# Redesigning a nanobody against antibiotic biosynthesis monooxygenase

The target was a bacterial antibiotic biosynthesis monooxygenase.

Target sequence: MIVEYIRYSIPEDGRDAFVDAYERAARALAASQHCLTYELSSCDEDPSQYVLRIEWDSSKGHLEGFRRSEHFRAFLPHIQPYVKAIAEMRHYTPTRVAGAGGGHASG

Starting nanobody, numbered sequentially along its chain: EVQLVESGGGLVQPGRSLTLSCAASGSPLSDYRVGWYRQAPGKQRELVAAILGAATYYADSVKGRFTISRDNAKNSIYLQMNSLRPEDTALYYCARGRPFDDEMDYWGQGTQVTVSS

Modelled complex:
């Protein structure tokens, strides 16, 4: 599993349109067998900042499966206007440190 | 038609600095993933640095010594190369590709960098 984080910096007058665009683009992510989860979040401390978190089944599934697929061709046009707003994009391999916190631990 | 033209290569002594430039025409670079690749004689072409939006990426061999930047008004990208070493000797290419795609669709002709005493 590979986790991708993409951080965007979006001006105030474009934030609703950005979220709407990602909602449309997310249909392509939801259709991909290689995308396990996706989540777009806004930053409370700085409302201009958004982070998209995507879990892919593997680097190969991301690179060869999704990026070569009809789903990528459906995804990209919605997000193309926001490429210049990308502030960071990184891929992470989960370590052994993961789990449910005390809010889920009930017996 | 998209054209990429590199400049700024040359012969420099080890430890010195050099700035490469890549000017684009035919399409704005700000919408694309853009990068610098290099190829030494007898070796495969390798990614040196890339930029997408404000996000930057560097090969481990150049991290801390090289800086990629972009000037959208000039439709250009740059590679500032500091603390040059003989192993940085190569033909340096500017390239661009679609965002989120690791394949490049347009390449420049290259500019030679030679680091030698």
């Amino acid at each position: 599993m590979i986790v991708e984080y993409i951080r965007y910096s979006i001006p105030e007058d474009g934030r609703d349109a950005f979220v709407d665009a990602y909602e449309r683009a997310a249909r392509a992510l939801a259709a991909s067998q290689h995308c396990l989860t996706y989540e777009l979040s806004s930053c409370d401390e700085d409302p201009s900042q958004y982070v998209l978190r995507i879990e892919w089944d593997s680097s190969k599934g991301h690179l060869e499966g999704f990026r070569r697929s009809e789903h990528f061709r459906a995804f990209l046009p919605h997000i193309q206007p926001y490429v210049k707003a990308i502030a960071e994009m990184r891929h992470y391999t989960p370590t052994r440190v993961a789990g449910a916190g005390g809010g889920h631990a009930s017996g | 038609e998209v054209q990429l033209v590199e400049s700024g290569g040359g012969l420099v002594q080890p430890g010195r600095s050099l700035t490469l430039s890549c000017a684009a025409s035919g399409s704005p670079l700000s919408d694309y993933r853009v990068g610098w690749y290099r190829q030494a004689p007898g070796k495969q072409r390798e990614l040196v640095a890339a930029i997408l939006g404000a996000a930057t990426y560097y090969a481990d061999s150049v991290k801390g010594r090289f800086t990629i930047s972009r000037d959208n008004a000039k439709n250009s990208i740059y590679l500032q190369m500091n603390s040059l070493r003989p192993e940085d000797t190569a033909l340096y290419y500017c390239a661009r590709g679609r965002p989120f795609d690791d394949e490049m669709d347009y390449w420049g002709q290259g500019t030679q960098v030679t680091v030698s005493s």

Every structure and every shift in binding came from computation, not from measurement.

## R33F and D101S

The first variant replaced the nanobody's R33, in CDR1, which had no stable contact, and D101, in CDR3, which grazed target R67. Predicted affinity decreased sharply, so the starting design remained the incumbent. The variant could not be placed reliably on the target, and neither replacement could be singled out.

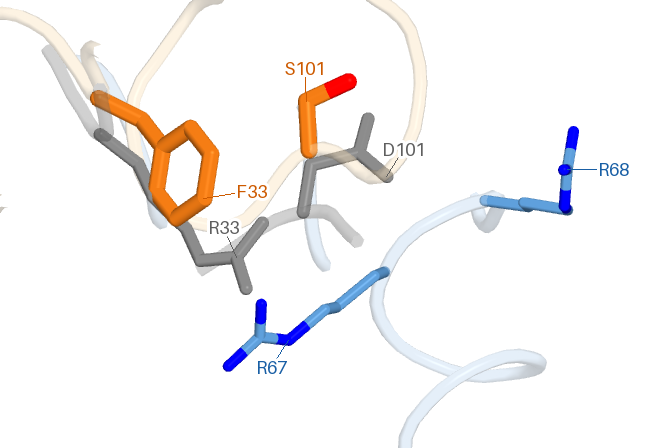
D101S and R33F near target R67 and R68, with old side chains gray, new ones orange and target residues blue. In every panel, a dashed line is a polar contact in that particular model; some don't hold up in repeat predictions, and the text doesn't count them.

## D31L and R98L

Next, two charged residues became leucines. In CDR1, D31 made a backbone hydrogen bond to target Q80; in CDR3, R98 lay against target L76. The modelled interaction got stronger, and this variant became the incumbent. Both contacts persisted. Leucine plausibly suited the nonpolar L76 better than arginine did, though either replacement could have supplied the gain.

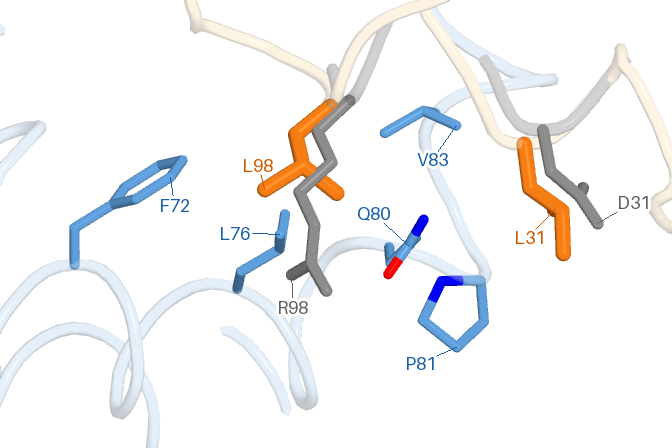
D31L and R98L with target F72, L76, Q80, P81 and V83.

## A55V and D102F

In that incumbent, A55 of CDR2 rested against target E88, and D102 of CDR3 formed a salt bridge with target R67. Replacing them with valine and phenylalanine was predicted to diminish binding. V55 still met E88, F102 reached target L63, and the nanobody's F100 gained packing against target R67 while losing target I6. The new contacts perhaps failed to repay those lost.

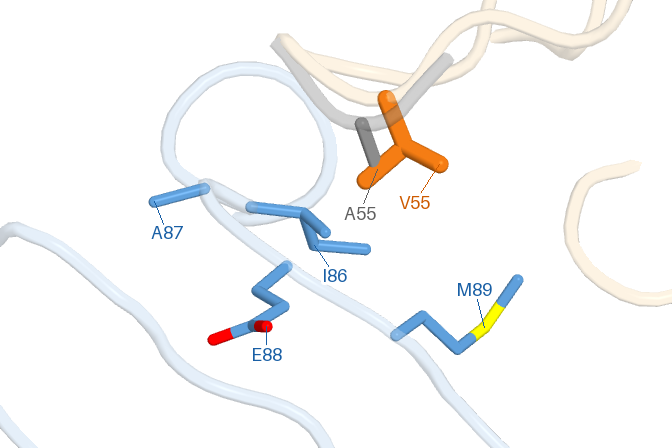
A55V beside target I86, A87, E88 and M89.

## L98W and D102S

What about tryptophan for L98, which touched target L76, with serine for D102, the partner of target R67? This pair came out far behind in the prediction, with no dependable bound structure. The bulky ring or the removed charge may have been responsible.

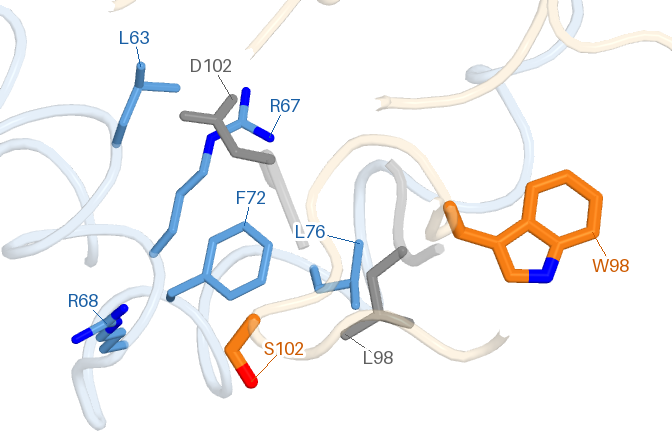
L98W and D102S with target L63, R67, R68, F72 and L76.

## Y57K and D101S

Here lysine replaced Y57 of CDR2, which had no consistent contact in the incumbent, and serine replaced D101, by then salt-bridged to target R68. The combination was predicted to be advantageous and was carried forward.

K57 found no steady partner, and S101 only brushed target R67. However, the nanobody's A54 and A55 gained contacts with target A87 and M89, respectively, so CDR2 may have settled better along that strand. The result also cast suspicion on R33F in the first variant, although the background differed.

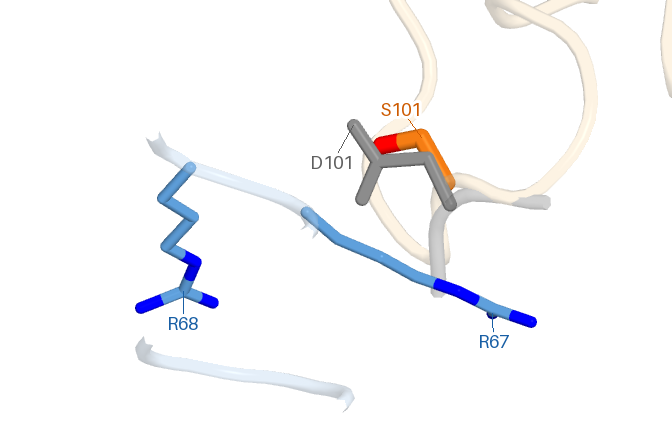
D101S beside target R67 and R68.

## L52G and A54K

Within CDR2, L52 nestled against target V83, I86 and M89, while A54 shared a backbone hydrogen bond with I86 and touched A87. With glycine and lysine in their places, the modelled interaction got much weaker. No reliable arrangement emerged, but removing leucine would be expected to uncover a hydrophobic patch, and lysine might crowd the strand.

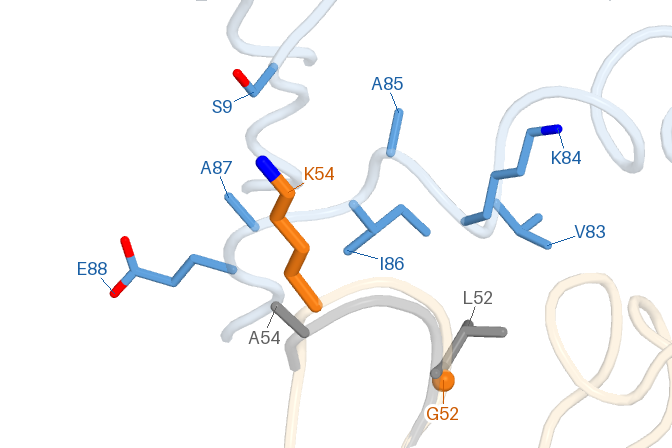
A54K and L52G, laid onto the incumbent's pose, near target V83, I86, A87 and E88.

## L98R and D102G

This variant returned L98, beside target L76, to arginine, and put glycine at D102, now only skimming target L63 and R67. Predicted affinity decreased greatly. R98 still lay against L76 and G102 grazed R67, so the contacts explained little. Charge beside a nonpolar surface and a looser loop were both possible costs.

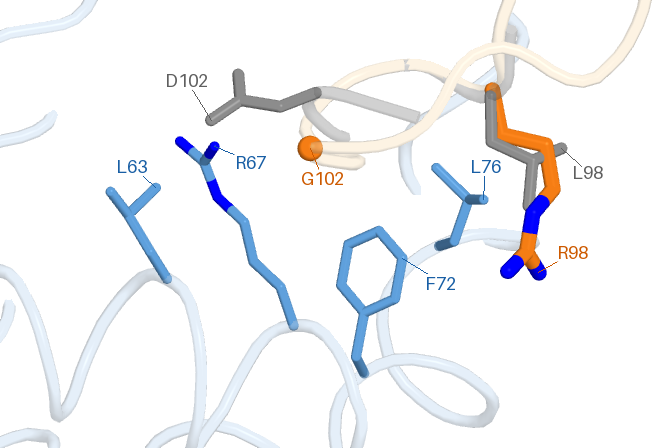
L98R and D102G with target L63, R67, F72 and L76.

## L98V and P99L

These CDR3 neighbours both contacted target L76, and P99 also reached Q80 and V83 on the target. Valine and leucine there were predicted to be severely damaging, and the binding geometry became uncertain. Proline may have held the loop in shape, and valine may have been too short.

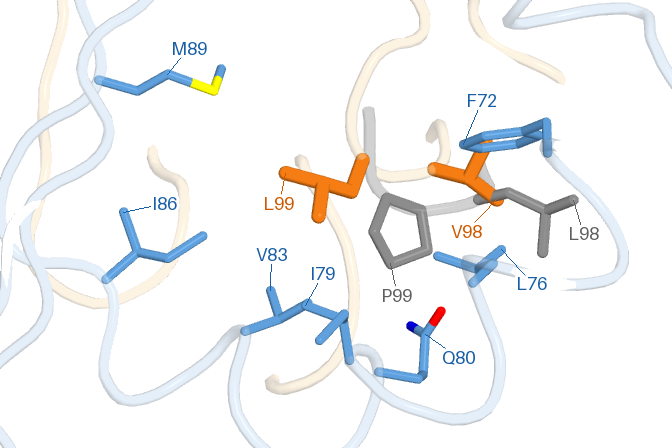
P99L and L98V facing target residues including L76, Q80 and V83.

## L52N and D102T

Asparagine then replaced L52, which covered target V83, I86 and M89, while threonine replaced D102, at the fringe of target L63 and R67. The variant fell far behind in the prediction and lacked a convincing placement. As with glycine, losing a hydrophobic side chain at position 52 was a likely cause.

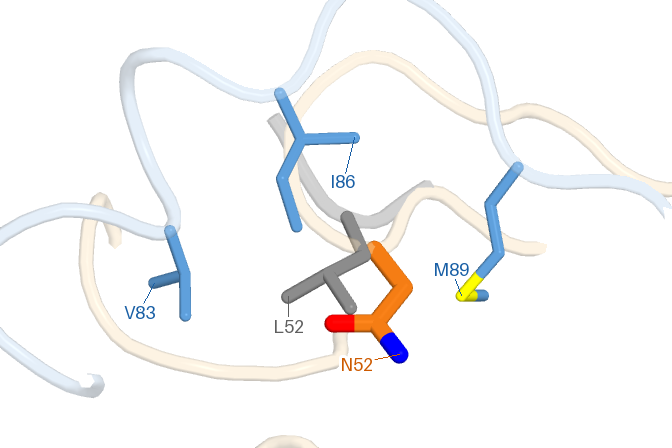
L52N, laid onto the incumbent's pose, with target V83, I86 and M89.

## Y32G and E103D

Y32 of CDR1 lightly touched target Q80 and V83, and E103 of CDR3 formed a salt bridge with target R68. Trimming them to glycine and aspartate was predicted to diminish binding substantially. D103 kept the bridge, but G32 had no stable contact, and the nanobody's L31 lost its packing against target P81. Perhaps the tyrosine had been bracing CDR1.

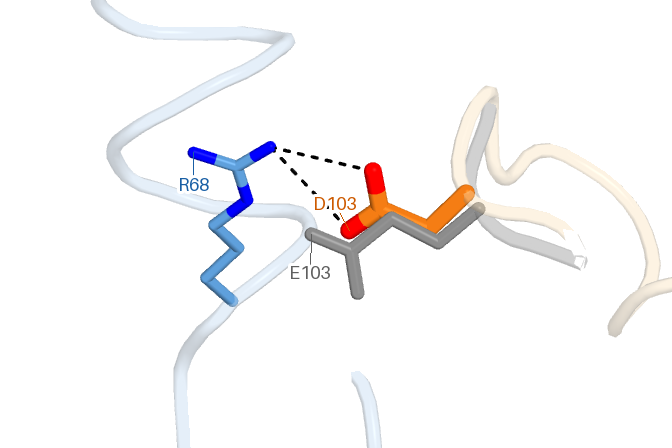
E103D beside target R68.

## Y32Q and G53Y

Now Y32, on the edge of target Q80 and V83, became glutamine, and G53 of CDR2, which skimmed target V83, K84 and I86, became tyrosine. The modelled interaction got far weaker, without a trustworthy bound structure. Position 32 may again have missed its ring, and position 53 may have had no room for one.

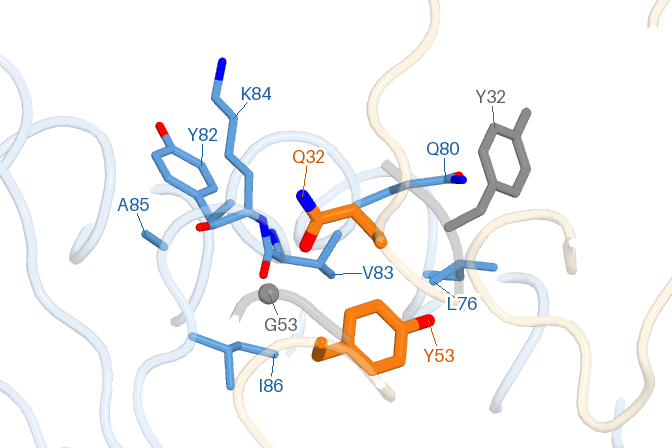
G53Y and Y32Q, laid onto the incumbent's pose, near target Q80, V83, K84 and I86.

## S30P and G53A

Both S30, in CDR1, and G53 made glancing contact with target V83 and K84, with G53 also near I86. They became proline and alanine, and predicted affinity decreased steeply. The nanobody's position was unresolved. Even a methyl group might have been too much at 53, although proline could equally have distorted CDR1.

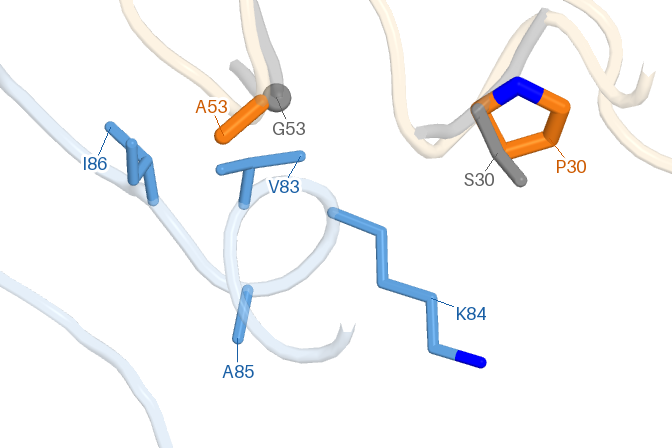
G53A and S30P, laid onto the incumbent's pose, with target V83, K84, A85 and I86.

## S30A and L31H

Alanine replaced S30, which brushed target V83 and K84, and histidine replaced L31, which touched target P81 and made the backbone hydrogen bond to Q80. This variant came out behind in the prediction. All those contacts survived, so they offered no clear explanation.

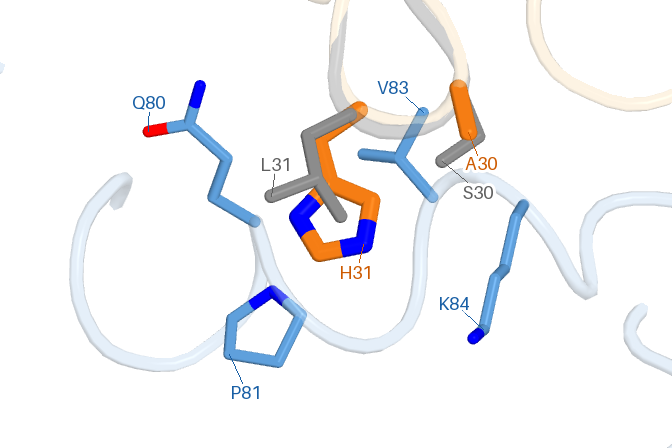
L31H and S30A with target Q80, P81, V83 and K84.

## L31D and L98R

What happened when L31, against target Q80 and P81, and L98, against target L76, regained their original identities? The reversal was predicted to be highly damaging. D31 kept the hydrogen bond but lost P81, R98 stayed on L76, and the nanobody's F100 lost target V83. This reinforced the inference that the target's helical surface favored the nonpolar pair.

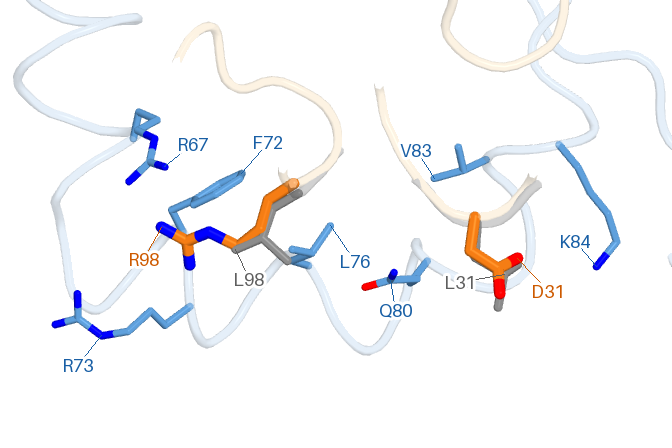
L31D and L98R with target residues including L76, Q80 and V83.

## L52D and A55S

Back in CDR2, L52 contacted target V83, I86 and M89, and A55 lay along target E88 and M89. Aspartate and serine made the modelled interaction much weaker, leaving no credible placement. Burying a charge in that patch was probably costly. Every variant lacking L52 had fared badly, though each carried a second replacement.

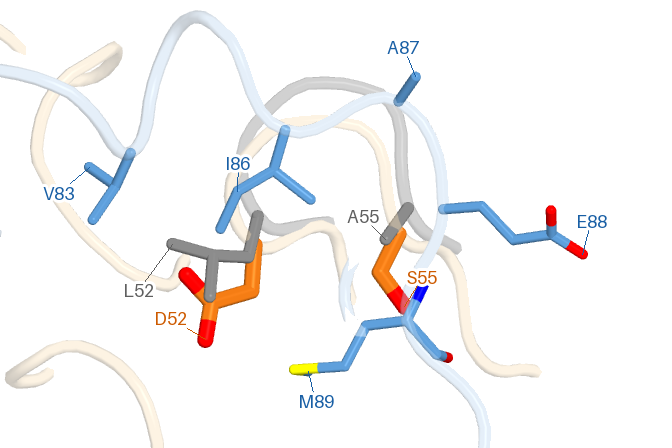
L52D and A55S, laid onto the incumbent's pose, with target V83, I86, A87, E88 and M89.

## P28D and R33T

Neither P28 nor R33, both in CDR1, had a steady contact with the target. Replacing them with aspartate and threonine was predicted to boost binding, and this variant took over as incumbent. The new residues had no steady contacts either, so the interface did not explain the gain. Altered loop shape, or less positive charge near a site bearing several basic residues, might have helped.

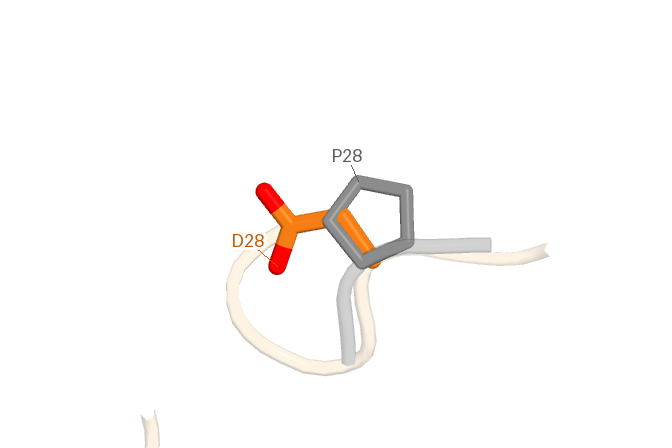
P28D, with no target residue close enough to be drawn.

## S30F and L31K

Phenylalanine replaced S30, which grazed target V83 and K84, and lysine replaced L31, with its backbone hydrogen bond to target Q80. Predicted affinity decreased. F30 lay against K84 and K31 preserved the bond, so an added contact was not enough. Lysine, like aspartate and histidine, may have suited position 31 less well than leucine.

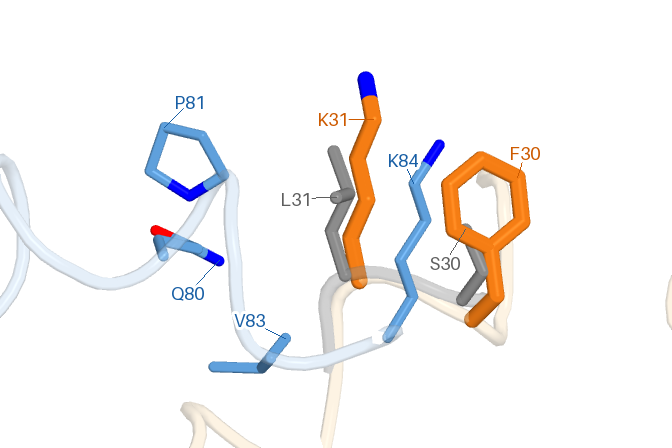
L31K and S30F with target Q80, P81, V83 and K84.

## P28D, D31L, R33T, Y57K, R98L and D101S together

The best design carried these six replacements. It came out far ahead of the starting nanobody in the prediction, and its interface was modelled with confidence.

Final sequence: EVQLVESGGGLVQPGRSLTLSCAASGSDLSLYTVGWYRQAPGKQRELVAAILGAATKYADSVKGRFTISRDNAKNSIYLQMNSLRPEDTALYYCARGLPFSDEMDYWGQGTQVTVSS

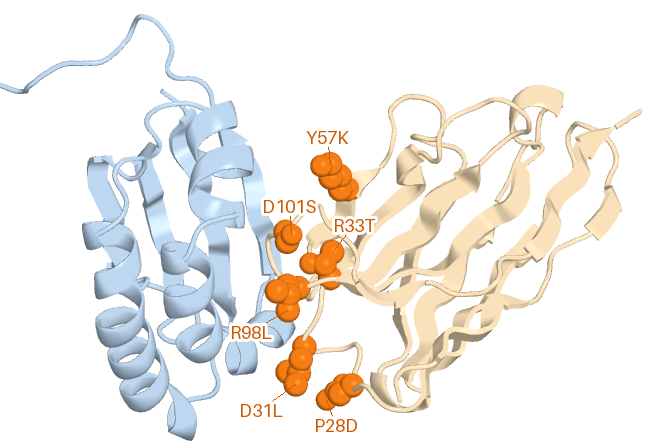
The final complex, with the target pale blue, the nanobody pale orange and side chains that differ from the start as orange spheres.

So what did this target want? The predictions favored hydrophobic coverage of its helical surface and neighbouring strands. At the centre, the nanobody's aromatic F100, never itself replaced, contacted target I6, F72, F75, L76, I79, V83, I86 and M89, and made a backbone hydrogen bond to target R67. Around it, the favored designs kept L52 against target V83 and I86, L98 and P99 against target L76, and L31 beside target Q80.

They also kept small residues at nanobody positions 53 to 55, where A54 paired its backbone with target I86, along with tyrosine at 32 and an acidic E103 opposite target R68. The predictions argued against glycine or polar residues at 52, added bulk at 53 to 55, charge at 31 or 98, resizing L98, and losing P99 or Y32. Because replacements always came in pairs, each preference at a single position remained an inference.